# A minibinder against a Burkholderiales GNAT acetyltransferase

The binder covered an exposed strand and a neighbouring helix on a GNAT family acetyltransferase from Burkholderiales. Structures and outcomes were all computed, and none was measured.

Target sequence: MSTPATTSRHQVCSPDAHVELSLNSEGGLAGYTVFNRLVELERRADRYLRAPHSKYDPAYQRRGLATAVYRWGLDAGLCLMTGARQSPGAHALWHALARRYELGYVDLRSKTLRYLGPQVRPQVLDDLHTRMILLGQGWTMDGFCAAAGMR

Starting binder, 94 residues: MSMRELAARILEALERVRKELGSDLDIDIDVEDFRVEVRLRGENLTDDDIQAIAMALIRVFLSTPDYILRIWIETKGGRQRVVATFERSDDDDD

Modelled complex:
Amino acid sequence: MSTPATTSRHQVCSPDAHVELSLNSEGGLAGYTVFNRLVELERRADRYLRAPHSKYDPAYQRRGLATAVYRWGLDAGLCLMTGARQSPGAHALWHALARRYELGYVDLRSKTLRYLGPQVRPQVLDDLHTRMILLGQGWTMDGFCAAAGMR
Amino acid sequence: MSMRELAARILEALERVRKELGSDLDIDIDVEDFRVEVRLRGENLTDDDIQAIAMALIRVFLSTPDYILRIWIETKGGRQRVVATFERSDDDDD
Repeated sequence: MSTPATTSRHQVCSPDAHVELSLNSEGGLAGYTVFNRLVELERRADRYLRAPHSKYDPAYQRRGLATAVYRWGLDAGLCLMTGARQSPGAHALWHALARRYELGYVDLRSKTLRYLGPQVRPQVLDDLHTRMILLGQGWTMDGFCAAAGMR
Repeated sequence: MSMRELAARILEALERVRKELGSDLDIDIDVEDFRVEVRLRGENLTDDDIQAIAMALIRVFLSTPDYILRIWIETKGGRQRVVATFERSDDDDD
């Protein structure tokens, strides 16, 4: 099975500039992880911040594949942000990553981020504007806040 | 950045990885009009080897935001191949 990663494009503003990693095994495609551009933020954020999305065949779930690929991105210097909704499994994965990487919470409204701290109350977690972030290699929370324009 | 400059950066990054892994990583780079394709092959690449390759490619991607990076890793009969493409994105003229 080949990945559908090859596309012909000549459009100036592609919304899907991203990294896609597909894992193939002897039984076919095991799954993939993408690091998508955050359309909810200014394009300047594309240089350091991505929203990961994974999909893996059930036969390969619980093997740590998504975690491993997220770590590849983080260790290369990429910061990650969750989307508005997060499954319990995704939530657990991000907290597992927090054992090795700095995790924080931000509020995302009107293309603006506001830092909420390293922990938030449960009611804040349920807010669709609340996002988790993980900092990649070489980042501090102060540096991230400065790059993102947070005061 | 031109495709040939991109290919040179990719090769430089992957040569550093090859030094770290030893002598057995085979690197093949094809430069086309709108993309660069990279094919890597090695005997019994470990998970750490794959991680090093992927991280090098992602670091190049981060320095070249006008491109889409796709990586696929194929395992058959215990052998691993890594294929990556950098394709120009048309979103750079704001």

The binder's strand 3 paired with the target strand from H18 to N24 through backbone hydrogen bonds, while its helix 2 lay against target W72, D75 and A76. Each trial was compared with the reference, the best design up to that point. Replacement positions always refer to the binder.

## The loops and the strand pairing

In trial 1, after P to L at position 65, the binder showed roughly the same predicted affinity as the reference. The loop proline had grazed target R47, and leucine rested against it more fully. However, the pose shifted and binder I73 and T75 lost their backbone bonds to target N24, perhaps cancelling any benefit. The starting design remained the reference.

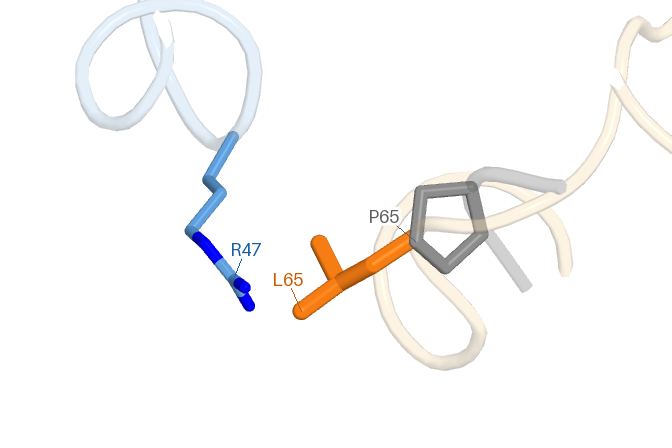
P to L at position 65 beside target R47, with the old side chain gray, the new one orange and target residues blue. Throughout, dashed lines are the polar contacts of just the one model drawn; the text follows the consensus of the predictions, so the two can differ.

Trial 2 combined R to H at position 59, E to R at position 87 and D to M at position 91, and the modelled binder plausibly bound worse. Binder R59 had hydrogen-bonded to the backbone of target D75, binder D91 had a backbone bond to target R43, and position 87 had no steady contact. The variant could not be placed reliably, and no single replacement could be blamed.

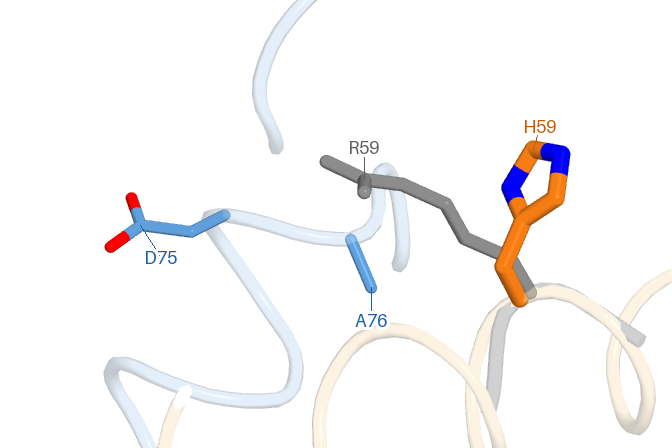
R to H at position 59, with target D75 and A76.

In trial 3, with I to N at position 71, predicted engagement faded sharply. The isoleucine had lain against target L21 while its backbone bonded to target E20 and S22. No dependable pose emerged with asparagine, which is polar and less suited to a strand, so both the hydrophobic contact and the pairing may have suffered.

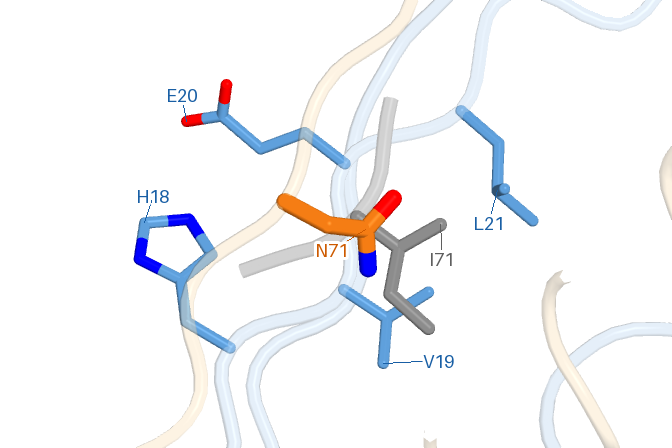
I to N at position 71, with target H18, V19, E20 and L21.

Trial 4 brought F to R at position 61, W to R at position 72 and K to E at position 76, together a large predicted downgrade. Binder F61 had covered target H18, V19 and R50, binder W72 had touched target S22, and binder K76 had only brushed target E26. The variant's placement was uncertain. Two rings had become charged side chains, and like charges may have met at target R50 and E26, but these effects were not separated.

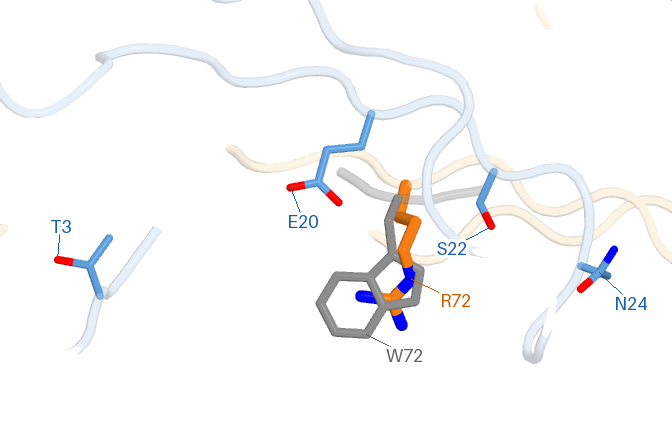
W to R at binder position 72, with target T3, E20, S22 and N24.

Trial 5, with I to K at position 58, I to A at position 71 and D to F at position 91, was flagged for a large computed affinity loss. It gave no trustworthy pose. Lysine put a charge where isoleucine had met target A76, and alanine removed most of the side chain facing target L21. Either could have mattered, as could the change beside target R43.

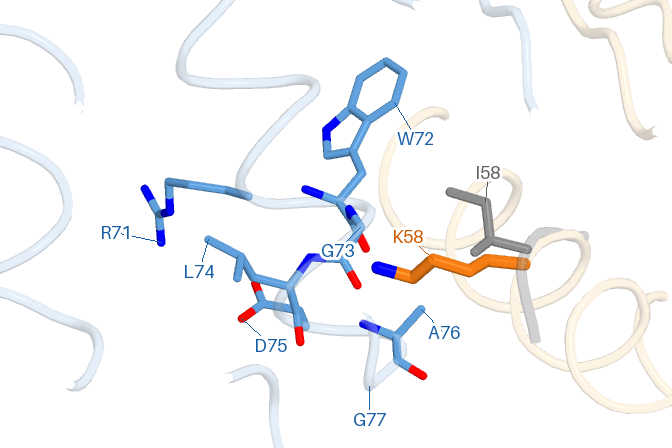
I to K at position 58, laid onto the earlier design's pose, with target R71 through G77.

## Helix 2 and the length of strand 3

In trial 6, bearing A to V at position 54, I to V at position 68 and T to I at position 75, the binder was predicted to bind more strongly. Valine 54 kept alanine's contact with target W72 and also reached target L21. Valine 68 stayed on target H18 but left A17, and isoleucine 75 preserved the backbone bond to target N24. Elsewhere, binder I73 lost touch with target W72, and binder E74 with target N24. Better filling at position 54 was a possible explanation, though no replacement was tested alone. All three were carried into the new reference.

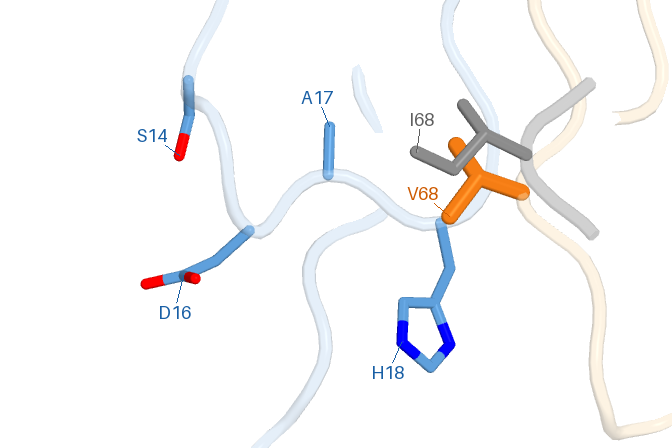
I to V at position 68, with target S14, D16, A17 and H18.

In trial 7, after R to H at position 59, V to I at position 68 and D to R at position 91, the binder showed a large loss in predicted affinity. No reliable pose was found. Isoleucine merely restored the starting residue beside target H18. Likelier suspects were histidine, perhaps too short to reach target D75, and the new positive charge near target R43.

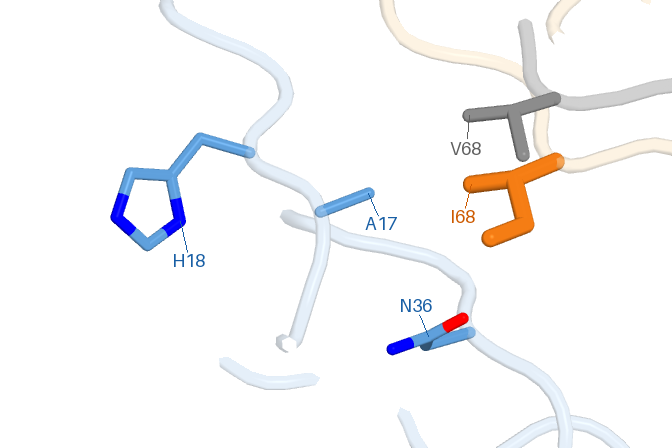
V to I at position 68, with target A17, H18 and N36.

With I to G at position 71 in trial 8, the modelled binder plausibly bound far worse and could not be positioned with confidence. Glycine leaves no side chain for target L21 and loosens the backbone. Like the asparagine and alanine variants, it suggested that this site needed a bulky, strand-forming hydrophobic residue.

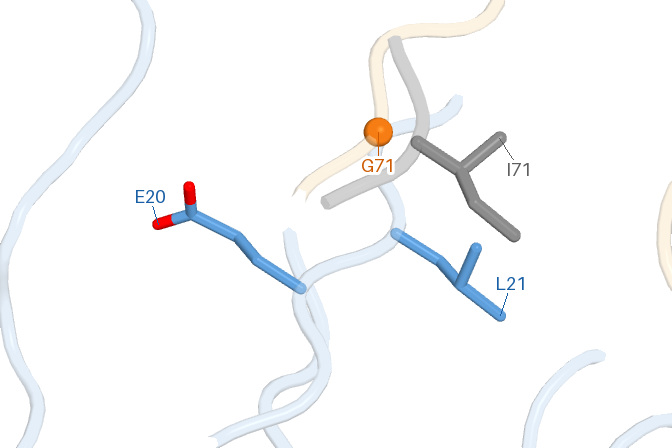
I to G at position 71, with target E20 and L21.

## The target helix and the region around target E20

In trial 9, with R to M at position 59, predicted engagement dropped steeply. Methionine kept the contact with target A76 but could not donate arginine's hydrogen bond to the backbone of target D75. The pose shifted: binder I73 regained target W72, but binder I58 left target L78 and binder I75 lost its bond to target N24. Arginine's long reach and polar tip seemed to anchor the helix.

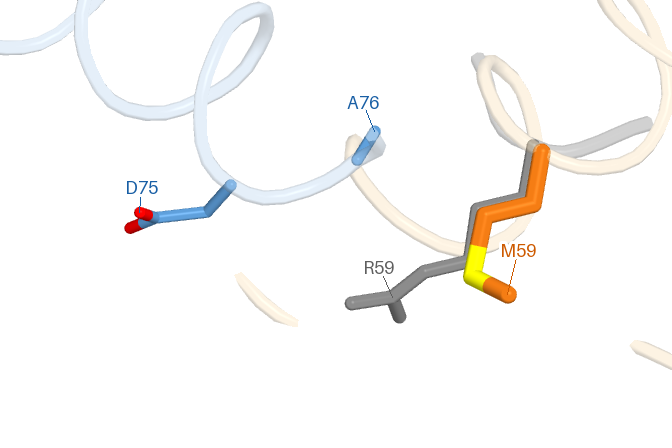
R to M at position 59, with target D75 and A76.

Trial 10, Q to F at position 51, amounted to a large downgrade in computed binding. Phenylalanine touched target W72, as glutamine had, and also target D75. Binder M55 lost its contact with target W72 while binder I73 gained one. The ring may have disturbed the methionine, and it offered little to an acidic neighbour.

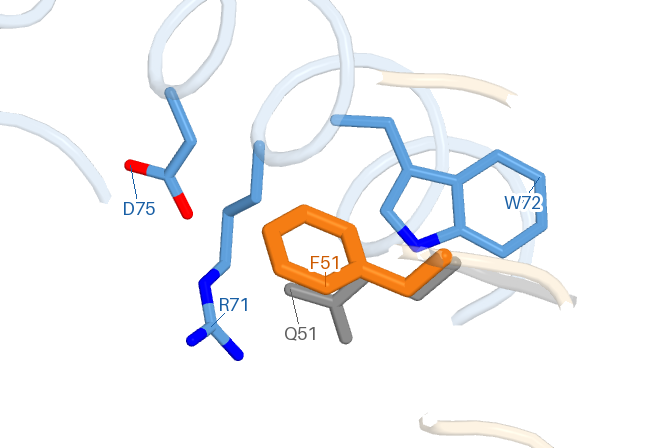
Q to F at position 51, with target R71, W72 and D75.

Trial 11, R to D at position 70, raised a flag for a large predicted affinity loss. Arginine had formed a salt bridge with target E20, and the aspartate variant had no credible placement. Turning that attraction into repulsion beside the paired strands was the likely cause.

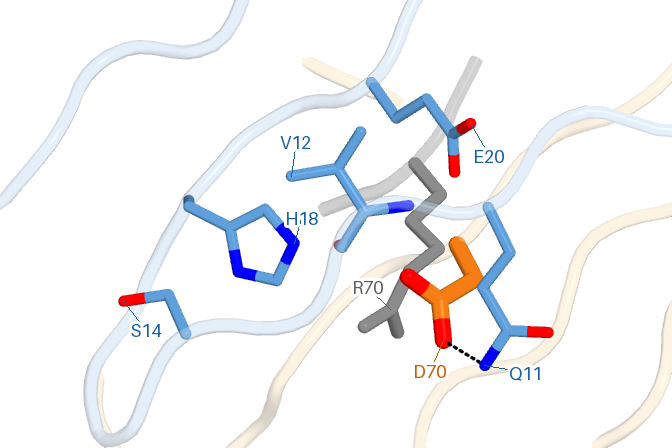
R to D at position 70, with target Q11, V12, S14, H18 and E20.

In trial 12, bearing V to Y at position 54, the binder was expected to bind far less strongly. Valine had fitted against target L21 and W72, whereas tyrosine gave no dependable pose. A space that accepted alanine and valine was probably too small for the ring.

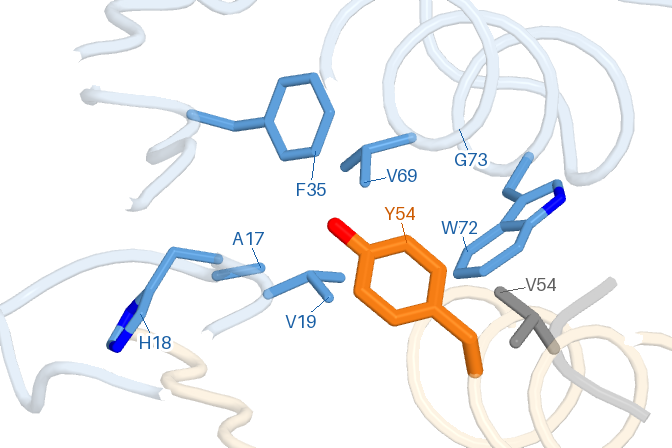
V to Y at position 54, with target residues including V19, V69, W72 and G73.

In trial 13, after Q to M at position 51, the binder showed a loss in predicted affinity. Methionine still lay against target W72, and binder I73 gained contact with target L23, so the contacts did not explain the decline. Together with the phenylalanine result, it hinted that the site preferred glutamine's polar end.

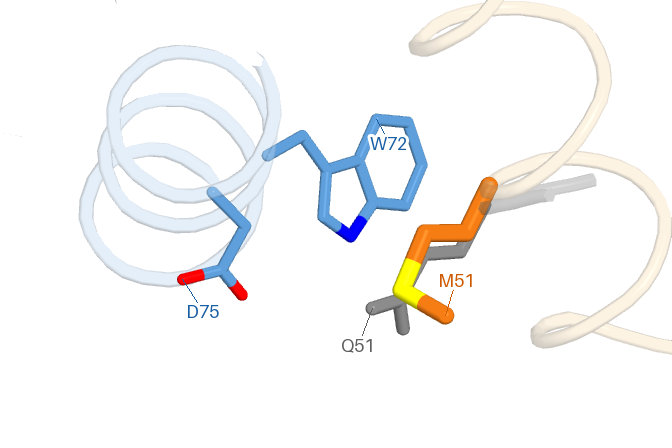
Q to M at position 51, with target W72 and D75.

## Where helix 2 and strand 3 meet the target

Trial 14 joined I to V at position 58, I to L at position 73 and R to Y at position 81, and the modelled binder plausibly bound far worse. Binder I58 had touched target A76 and L78, binder I73 had backbone bonds to target S22 and N24, and position 81 had no stable contact. The variant's pose was unresolved. Valine is shorter and leucine favors strands less, but the individual effects remained unknown.

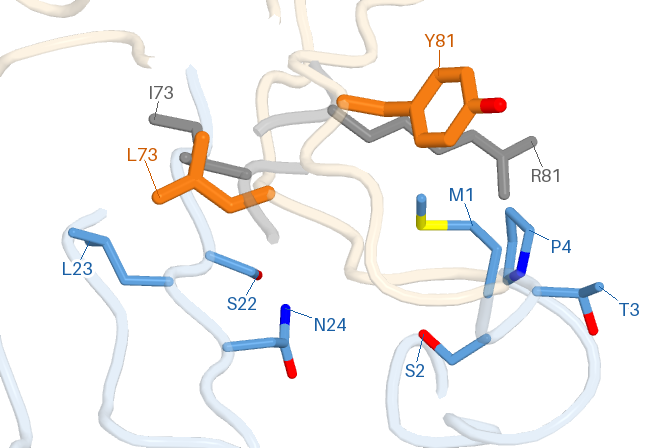
I to L at position 73 and R to Y at position 81, laid onto the earlier design's pose, with target M1 through P4 and S22 through N24.

In trial 15, with F to Y at position 61, predicted engagement intensified greatly. The ring stayed against target H18 and V19, and tyrosine added hydrogen bonds to target H18 and R50. Binder V83 also gained contact with target R9. The hydroxyl apparently satisfied nearby polar groups without sacrificing the ring's fit. This variant became the reference.

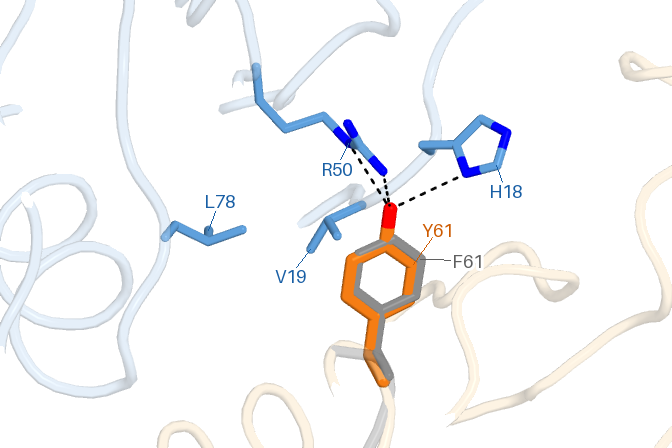
F to Y at position 61, with target H18, V19, R50 and L78.

Trial 16 made Q to N at position 51, M to A at position 55 and L to Q at position 69, a large predicted downgrade. Asparagine added a hydrogen bond to target W72, but alanine barely reached target A76, where methionine had spanned target W72, D75 and A76. Glutamine 69 kept the backbone bond to target H18 but lost the one to E20 and the contact with V19. The shifted pose brought new bonds to target R37 and S14, which apparently did not offset the lost hydrophobic surface.

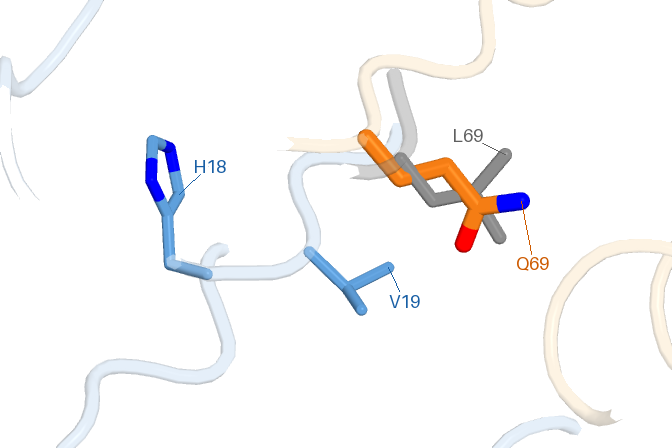
L to Q at position 69, with target H18 and V19.

Trial 17, with R to V at position 59, L to Y at position 69 and W to Y at position 72, drew a flag for a large computed affinity loss. The binder took a different pose. Valine lost the bond to target D75 and only skimmed A76. Position 69 left target H18, V19 and E20 for R37, and position 72 moved from target R9 and H10 to Y32 and V34. Which replacement drove the move was unclear.

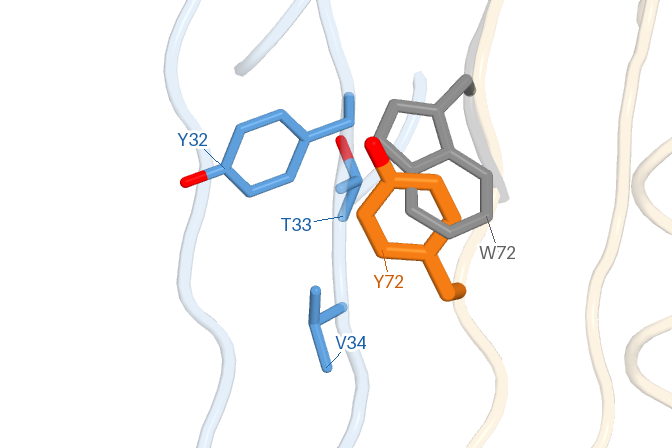
W to Y at binder position 72, with the old binder laid onto the new pose and target Y32, T33 and V34 drawn.

## What this target wants from a binder

The best design came from trial 15 and carried V54, Y61, V68 and I75. Its modelled interface was confident, and its predicted binding was far better than that of the start.

Final binder: MSMRELAARILEALERVRKELGSDLDIDIDVEDFRVEVRLRGENLTDDDIQAIVMALIRVYLSTPDYVLRIWIEIKGGRQRVVATFERSDDDDD

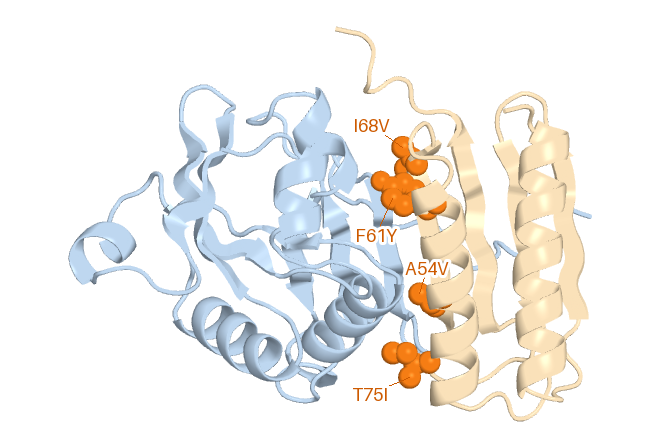
The final complex, with the target pale blue, the binder pale orange and side chains that differ from the start as orange spheres.

The predictions favored a binder strand paired with target H18 through N24, held by the backbone at positions 69, 71, 73 and 75. Along it, they favored isoleucine at 71 against target L21 and arginine at 70 opposite target E20. Leucine at 69 covered target V19, though it was only ever replaced in combination.

On helix 2, the predictions favored tyrosine at 61 for target H18, V19 and R50, and arginine at 59 for the backbone of target D75. Near target W72, they favored glutamine at 51 and a small hydrophobic residue at 54. Binder M55 and I58 supplied hydrophobic cover around target A76, although neither was tested alone.

The changes to avoid, by these predictions, were small or polar residues at 71, an acid at 70, a large ring at 54, hydrophobic replacements at 51 and loss of the arginine at 59.